Q: The target is a Streptosporangiaceae sigma factor, possibly one domain of it: MSGVEHDFGAFVAARATSLLRVAYLACGDETEAEDLLQTALERTYRKWDRVDHDNPEPYVRRVIVNAAISRARRRAVLSIVPMHSPPERPARGGGPG

The starting antibody Fv, numbered sequentially along each chain (H: heavy, L: light, target residues unprefixed), is: VH: EVKLEESGGGLVQPGGSMKLSCVASGFDLNLVQLNWVRQSPEKGLEWVAEIFYKSSKWVTYYAESVKGRFTISSDKSKRSVYLQMNNLRAEDTGIYFCSLVDDVYDYWGQGTLVTVSS VL: QAVVTQESALTTSPGETVTLTCRSSTGAVTKKDDANWVQEKPDHLFTGLIGGTDDRVPGVPARFSGSLIGDKAALTITGAQTDDEAIYFCALSYSKSIVFGGGTKLTVL

A: Every structure and every effect on binding here is computed, not measured.

Q: In CDR-H1, H:Q33 rests against R50. True or false: H:Q33P binds less tightly than the starting design.

A: False; it is predicted to bind more tightly and becomes the running best. Proline keeps the R50 contact, while H:V32 reaches Y59 and R62, and H:Y53 reaches D52. The rigid ring may settle the loop.

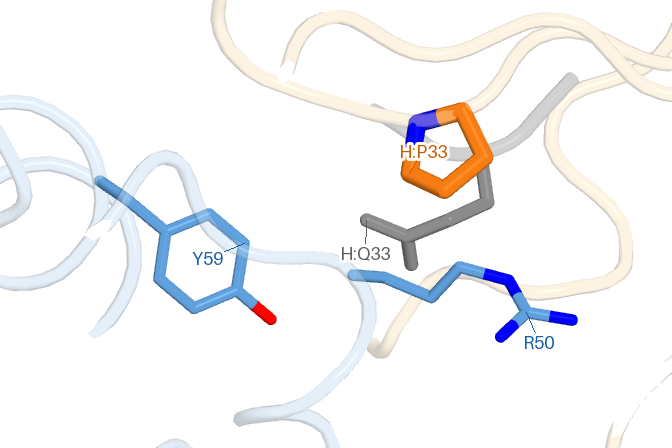
H:Q33P near R50 and Y59, with the old side chain gray, the new one orange and target residues blue. Throughout, dashed lines are the polar contacts of just the one model drawn; the text follows the consensus of the predictions, so the two can differ.

Q: H:P33 lies against R50, H:S55 (CDR-H2) makes a backbone hydrogen bond with D52, L:K32 (CDR-L1) grazes R46, and L:D55 (CDR-L2) pairs with R43. Do H:P33Q, H:S55N, L:K32M and L:D55E leave affinity intact?

A: No, predicted affinity actually increases, and all four carry forward, though the contacts gained with proline disappear. H:N55 adds a hydrogen bond to the H53 backbone, L:M32 lies against R46, and L:E55 bridges both R43 and R46. Removing a positive charge and lengthening an acid plausibly suit these arginines, but no mutation can be credited alone.

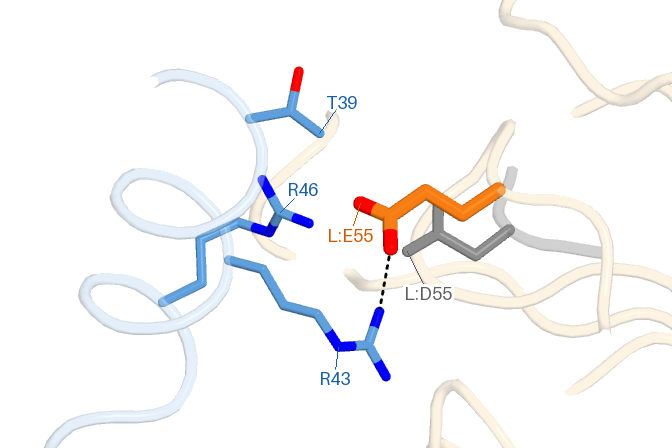
L:D55E with T39, R43 and R46.

Q: H:S56 (CDR-H2) brushes D54 and H:L100 (CDR-H3) brushes R62. In CDR-L2, L:E55 holds its two arginines and L:P58 touches I69 and S70. Do H:S56G, H:L100F, L:E55P and L:P58W hurt binding?

A: Yes, predicted binding falls sharply. L:W58 meets I69 and R73, but the pose moves and L:P55 has no lasting contact. Losing the acid's salt bridges probably contributes.

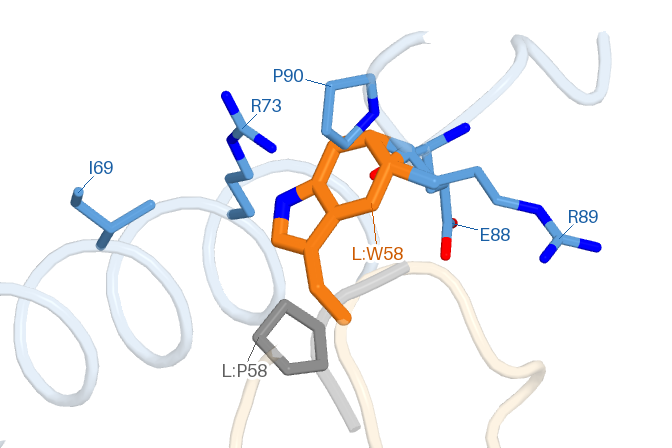
L:P58W with I69 and R73.

Q: H:V32 (CDR-H1) grazes R62, H:D102 (CDR-H3) pairs with K47, and L:E55 bridges R43 and R46. H:V32I, H:D102G and L:E55Q: good idea or bad for binding?

A: Bad; predicted binding drops. H:I32 still only grazes R62, H:G102 keeps a backbone bond with R43 but loses K47, and L:Q55 forms neither bridge. Neutralizing two acids likely weakens attraction to this basic helix.

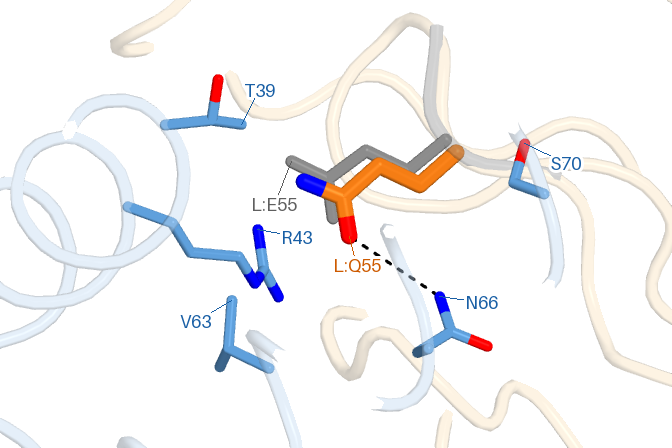
L:E55Q with T39, R43 and N66.

Q: H:Y53 (CDR-H2) skims R50 and D52, H:S56 skims D54, H:Y105 (CDR-H3) rests on N66, and L:K96 (CDR-L3) skims R50. True or false: H:Y53W, H:S56H, H:Y105F and L:K96R together weaken binding.

A: True, in the model. H:H56 gains a hydrogen bond to D54, but H:F105 and H:V104 both lose N66. The tyrosine hydroxyl may help position CDR-H3, though this design doesn't isolate it.

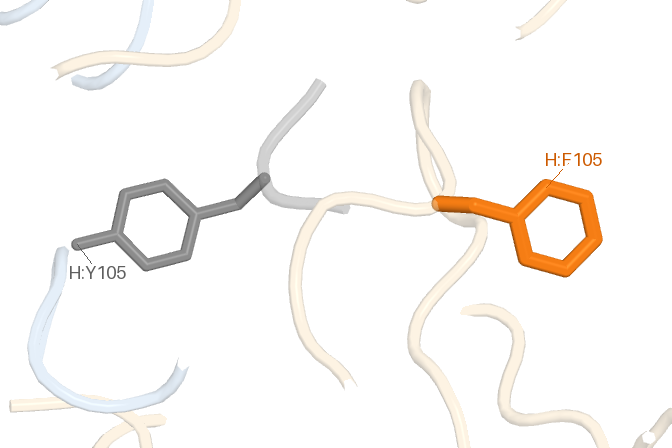
H:Y105F, with no target residue close enough to draw.

Q: H:Y53 has only those light contacts with R50 and D52. Does H:Y53R alone leave affinity intact?

A: No, predicted affinity drops steeply. Arginine forms no salt bridge with D52, H:K54 loses its contact with H53, and distant L:E55 loses both bridges. The tyrosine may support the binding geometry more than its contacts suggest.

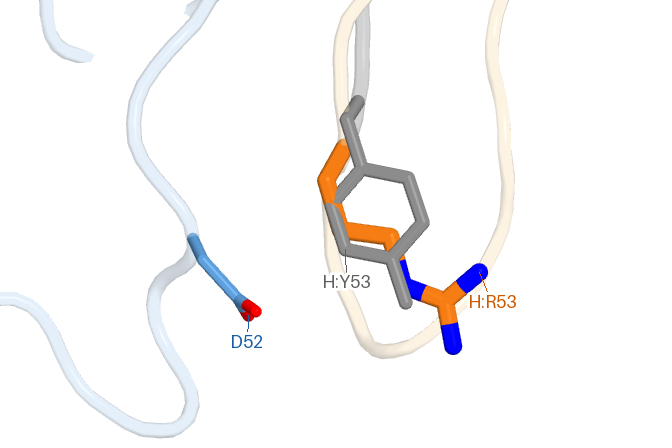
H:Y53R beside D52.

Q: H:D103 (CDR-H3) pairs with R62, H:Y105 touches N66, and framework residue L:G51 brushes R43. Do H:D103Y, H:Y105K and L:G51N hurt binding?

A: Yes, badly, by prediction. The pose changes: H:Y103 lies against R43, H:K105 and L:N51 make no stable contact, and H:D102 leaves K47 for R62. Removing an acid while adding a lysine probably suits this positive surface poorly.

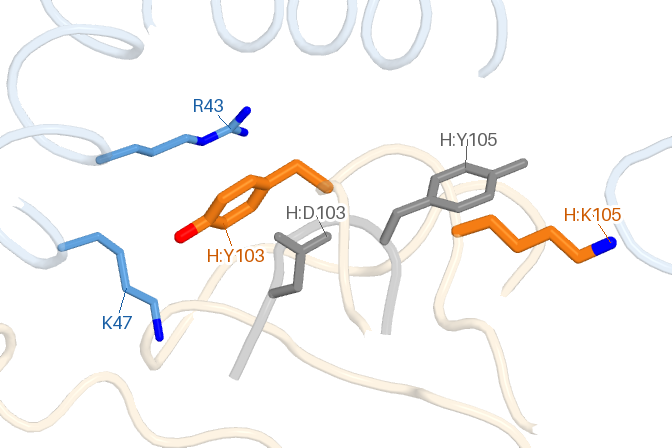
H:D103Y and H:Y105K with R43 and K47.

Q: H:F52 (CDR-H2) lies against R50, H:D103 pairs with R62, L:D34 (CDR-L1) pairs with R46, and L:G51 is near R43. H:F52L, H:D103S, L:D34N and L:G51P: good idea or bad?

A: Bad; predicted binding is far weaker, and the antibody cannot be placed reliably. Losing two acids and an aromatic partner for R50 could each contribute.

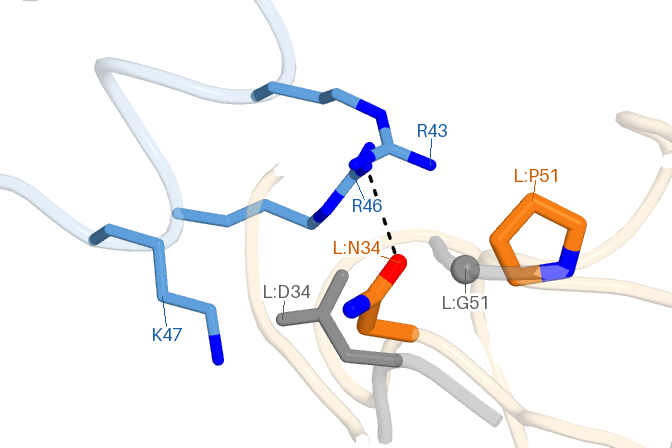
L:D34N and L:G51P with R43, R46 and K47.

Q: H:F52 touches R50, H:Y53 grazes R50 and D52, and H:N55 hydrogen-bonds with D52 and H53. True or false: the H:F52Y, H:Y53S, H:N55D variant binds less tightly than the running best.

A: True; it is predicted to bind much less tightly, with no dependable pose. One possibility is that H:D55 repels the target's D52 and D54; another is that the loop needs H:Y53.

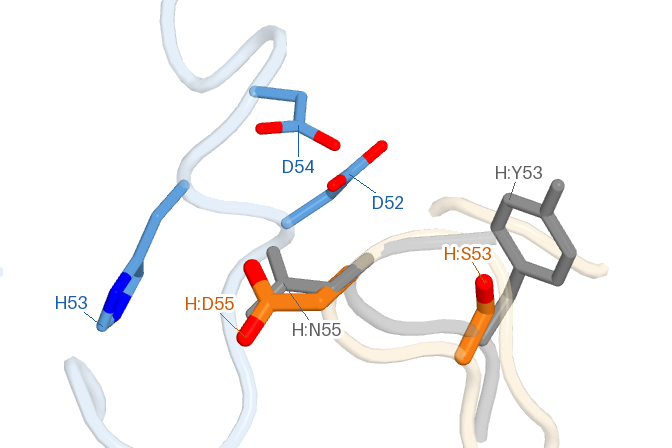
H:N55D and H:Y53S laid onto the earlier pose, near D52, H53 and D54.

Q: H:S56 brushes D54, H:Y105 rests on N66, and L:R56 (CDR-L2) makes a backbone bond with S70. Do H:S56D, H:Y105K and L:R56K leave affinity intact?

A: No, computed affinity falls a long way. The N66 and S70 contacts survive, but H:D56 sits close to the like-charged D54. That repulsion may contribute, as may another lysine facing a basic helix.

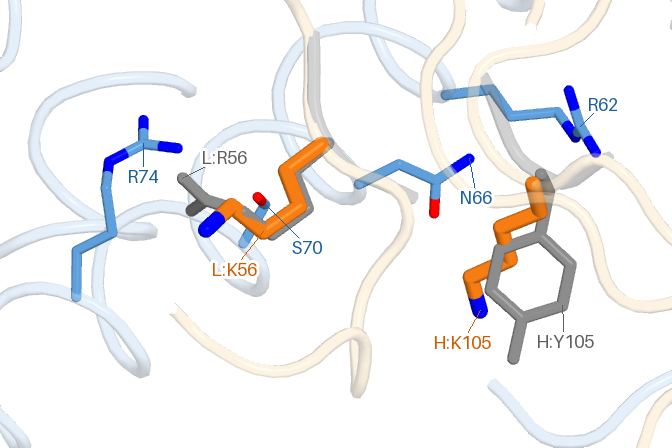
H:Y105K and L:R56K with R62, N66, S70 and R74.

Q: H:K54 (CDR-H2) hydrogen-bonds to the D49 backbone and touches H53, H:L100 grazes R62, and H:D103 pairs with it. Do H:K54M, H:L100Q and H:D103I hurt binding?

A: Yes, the predicted loss is large, and no trustworthy pose emerges. Methionine cannot supply lysine's side-chain hydrogen bond, nor isoleucine a salt bridge, which may explain it.

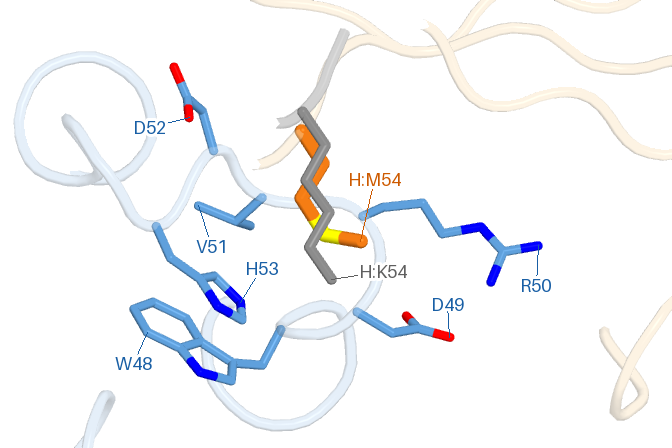
H:K54M laid onto the earlier pose, near D49, D52 and H53.

Q: H:K54 touches D49 and H53, H:D103 pairs with R62, and L:G51 skims R43. H:K54Y, H:D103F and L:G51L: good idea or bad?

A: Bad; modelled binding drops heavily and the placement is again uncertain. Aromatic bulk seems no substitute for those charges, though leucine might also crowd the glycine's site.

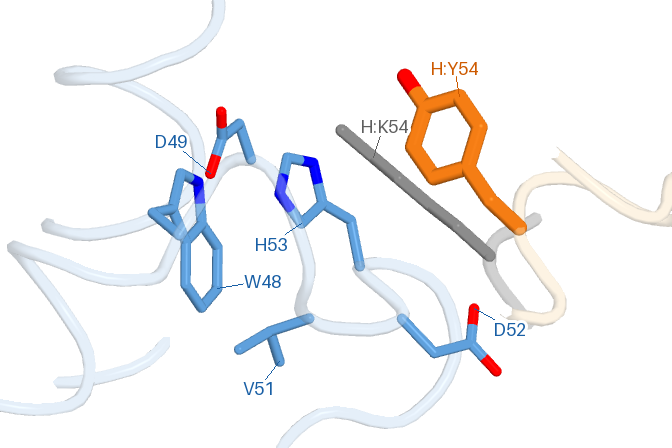
H:K54Y laid onto the earlier pose, near D49, D52 and H53.

Q: Back to H:Y53, lightly touching R50 and D52. True or false: H:Y53D alone weakens binding.

A: True; it is predicted to bind far less tightly, without a reliable pose. Since arginine also fares poorly, losing the tyrosine is a likelier common cause than either charge.

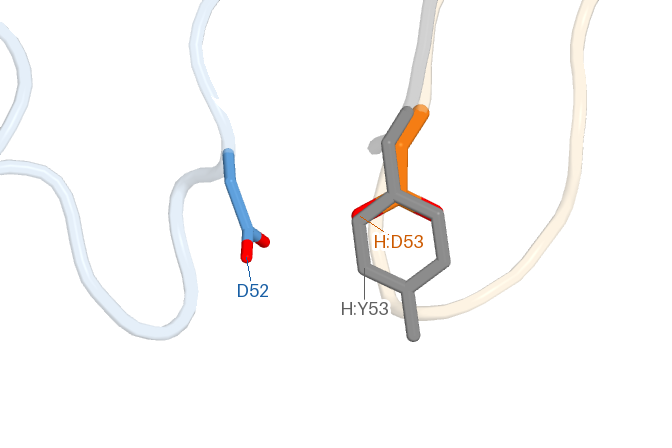
H:Y53D laid onto the earlier pose, beside D52.

Q: H:D102 pairs with K47 and makes a backbone bond with R43. H:D106 (CDR-H3) and L:D33 (CDR-L1) have no persistent contacts. Do H:D102E, H:D106E and L:D33Q leave affinity intact?

A: No, predicted affinity actually rises greatly, making this the running best. The pose shifts, and H:E102 takes over R62 from H:D103. H:Q33 hydrogen-bonds to K47, H:L31 reaches Y59, and H:Y53 settles against D52. Glutamate's reach may favor this arrangement, but the other two mutations, still without contacts, could act indirectly.

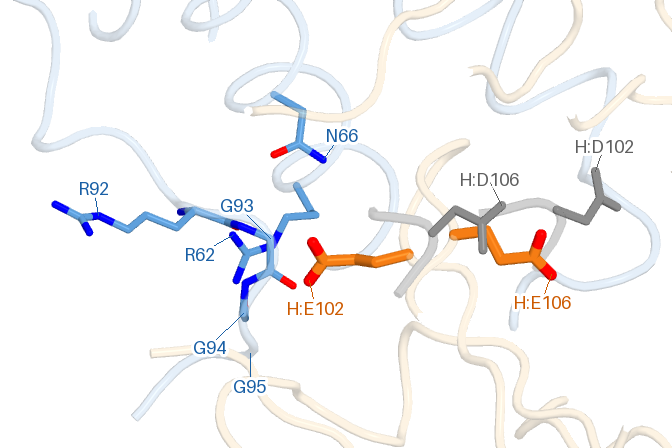
H:D102E and H:D106E with R62 and N66.

Q: H:V101 (CDR-H3) just brushes K47. Does H:V101I hurt binding?

A: Yes, severely, in the prediction. Isoleucine makes no stable contact and the pose slips back: H:E102 pairs with K47, H:D103 with R62, and the new H:L31, H:Q33 and H:Y53 contacts vanish. The extra carbon may not fit the newer arrangement.

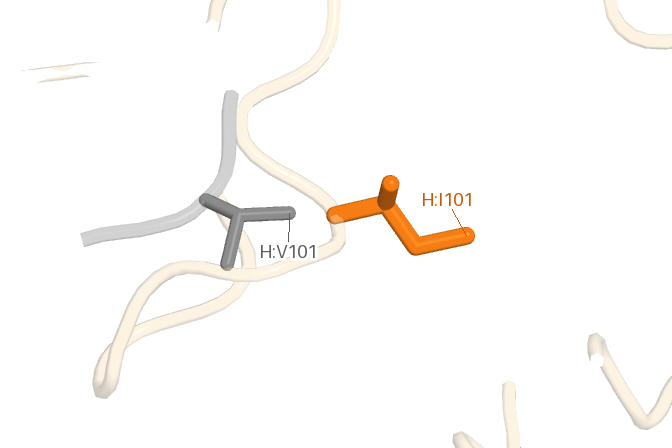
H:V101I, with no target residue close enough to draw.

Q: Which design is best overall?

A: The one carrying H:S55N, H:D102E, H:D106E, L:K32M, L:D33Q and L:D55E, predicted to bind far better than the start, with a confidently modelled interface: VH: EVKLEESGGGLVQPGGSMKLSCVASGFDLNLVQLNWVRQSPEKGLEWVAEIFYKNSKWVTYYAESVKGRFTISSDKSKRSVYLQMNNLRAEDTGIYFCSLVEDVYEYWGQGTLVTVSS VL: QAVVTQESALTTSPGETVTLTCRSSTGAVTKMQDANWVQEKPDHLFTGLIGGTDERVPGVPARFSGSLIGDKAALTITGAQTDDEAIYFCALSYSKSIVFGGGTKLTVL

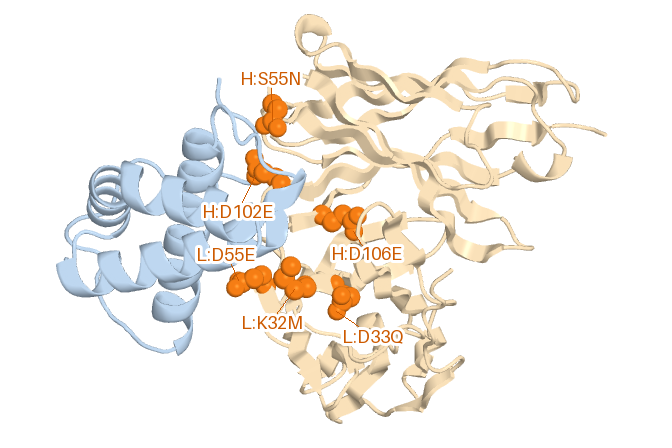
The final complex, target pale blue and binder pale orange, with side chains that differ from the start as orange spheres.

Q: What does this target want from a binder?

A: The predictions favor acids facing its basic helices: H:E102 at R62, H:D103 and L:E55 at R43, L:D34 at K47, and H:E50 at R50. Aromatic H:F52 and H:Y61 also lie against R50, while uncharged H:L31, L:M32 and H:Y105 cover Y59, R46 and N66. The acidic stretch from D49 to D54 instead suits H:K54 and the neutral hydrogen bonders H:N55 and H:S56.

They disfavor acids at H:55 or H:56, lysine at H:105, and removing the charges at H:54, H:102, H:103 or L:55, although that evidence comes from combined mutations. The clearest warnings come from single changes at lightly contacting positions: keep tyrosine at H:53 and valine at H:101.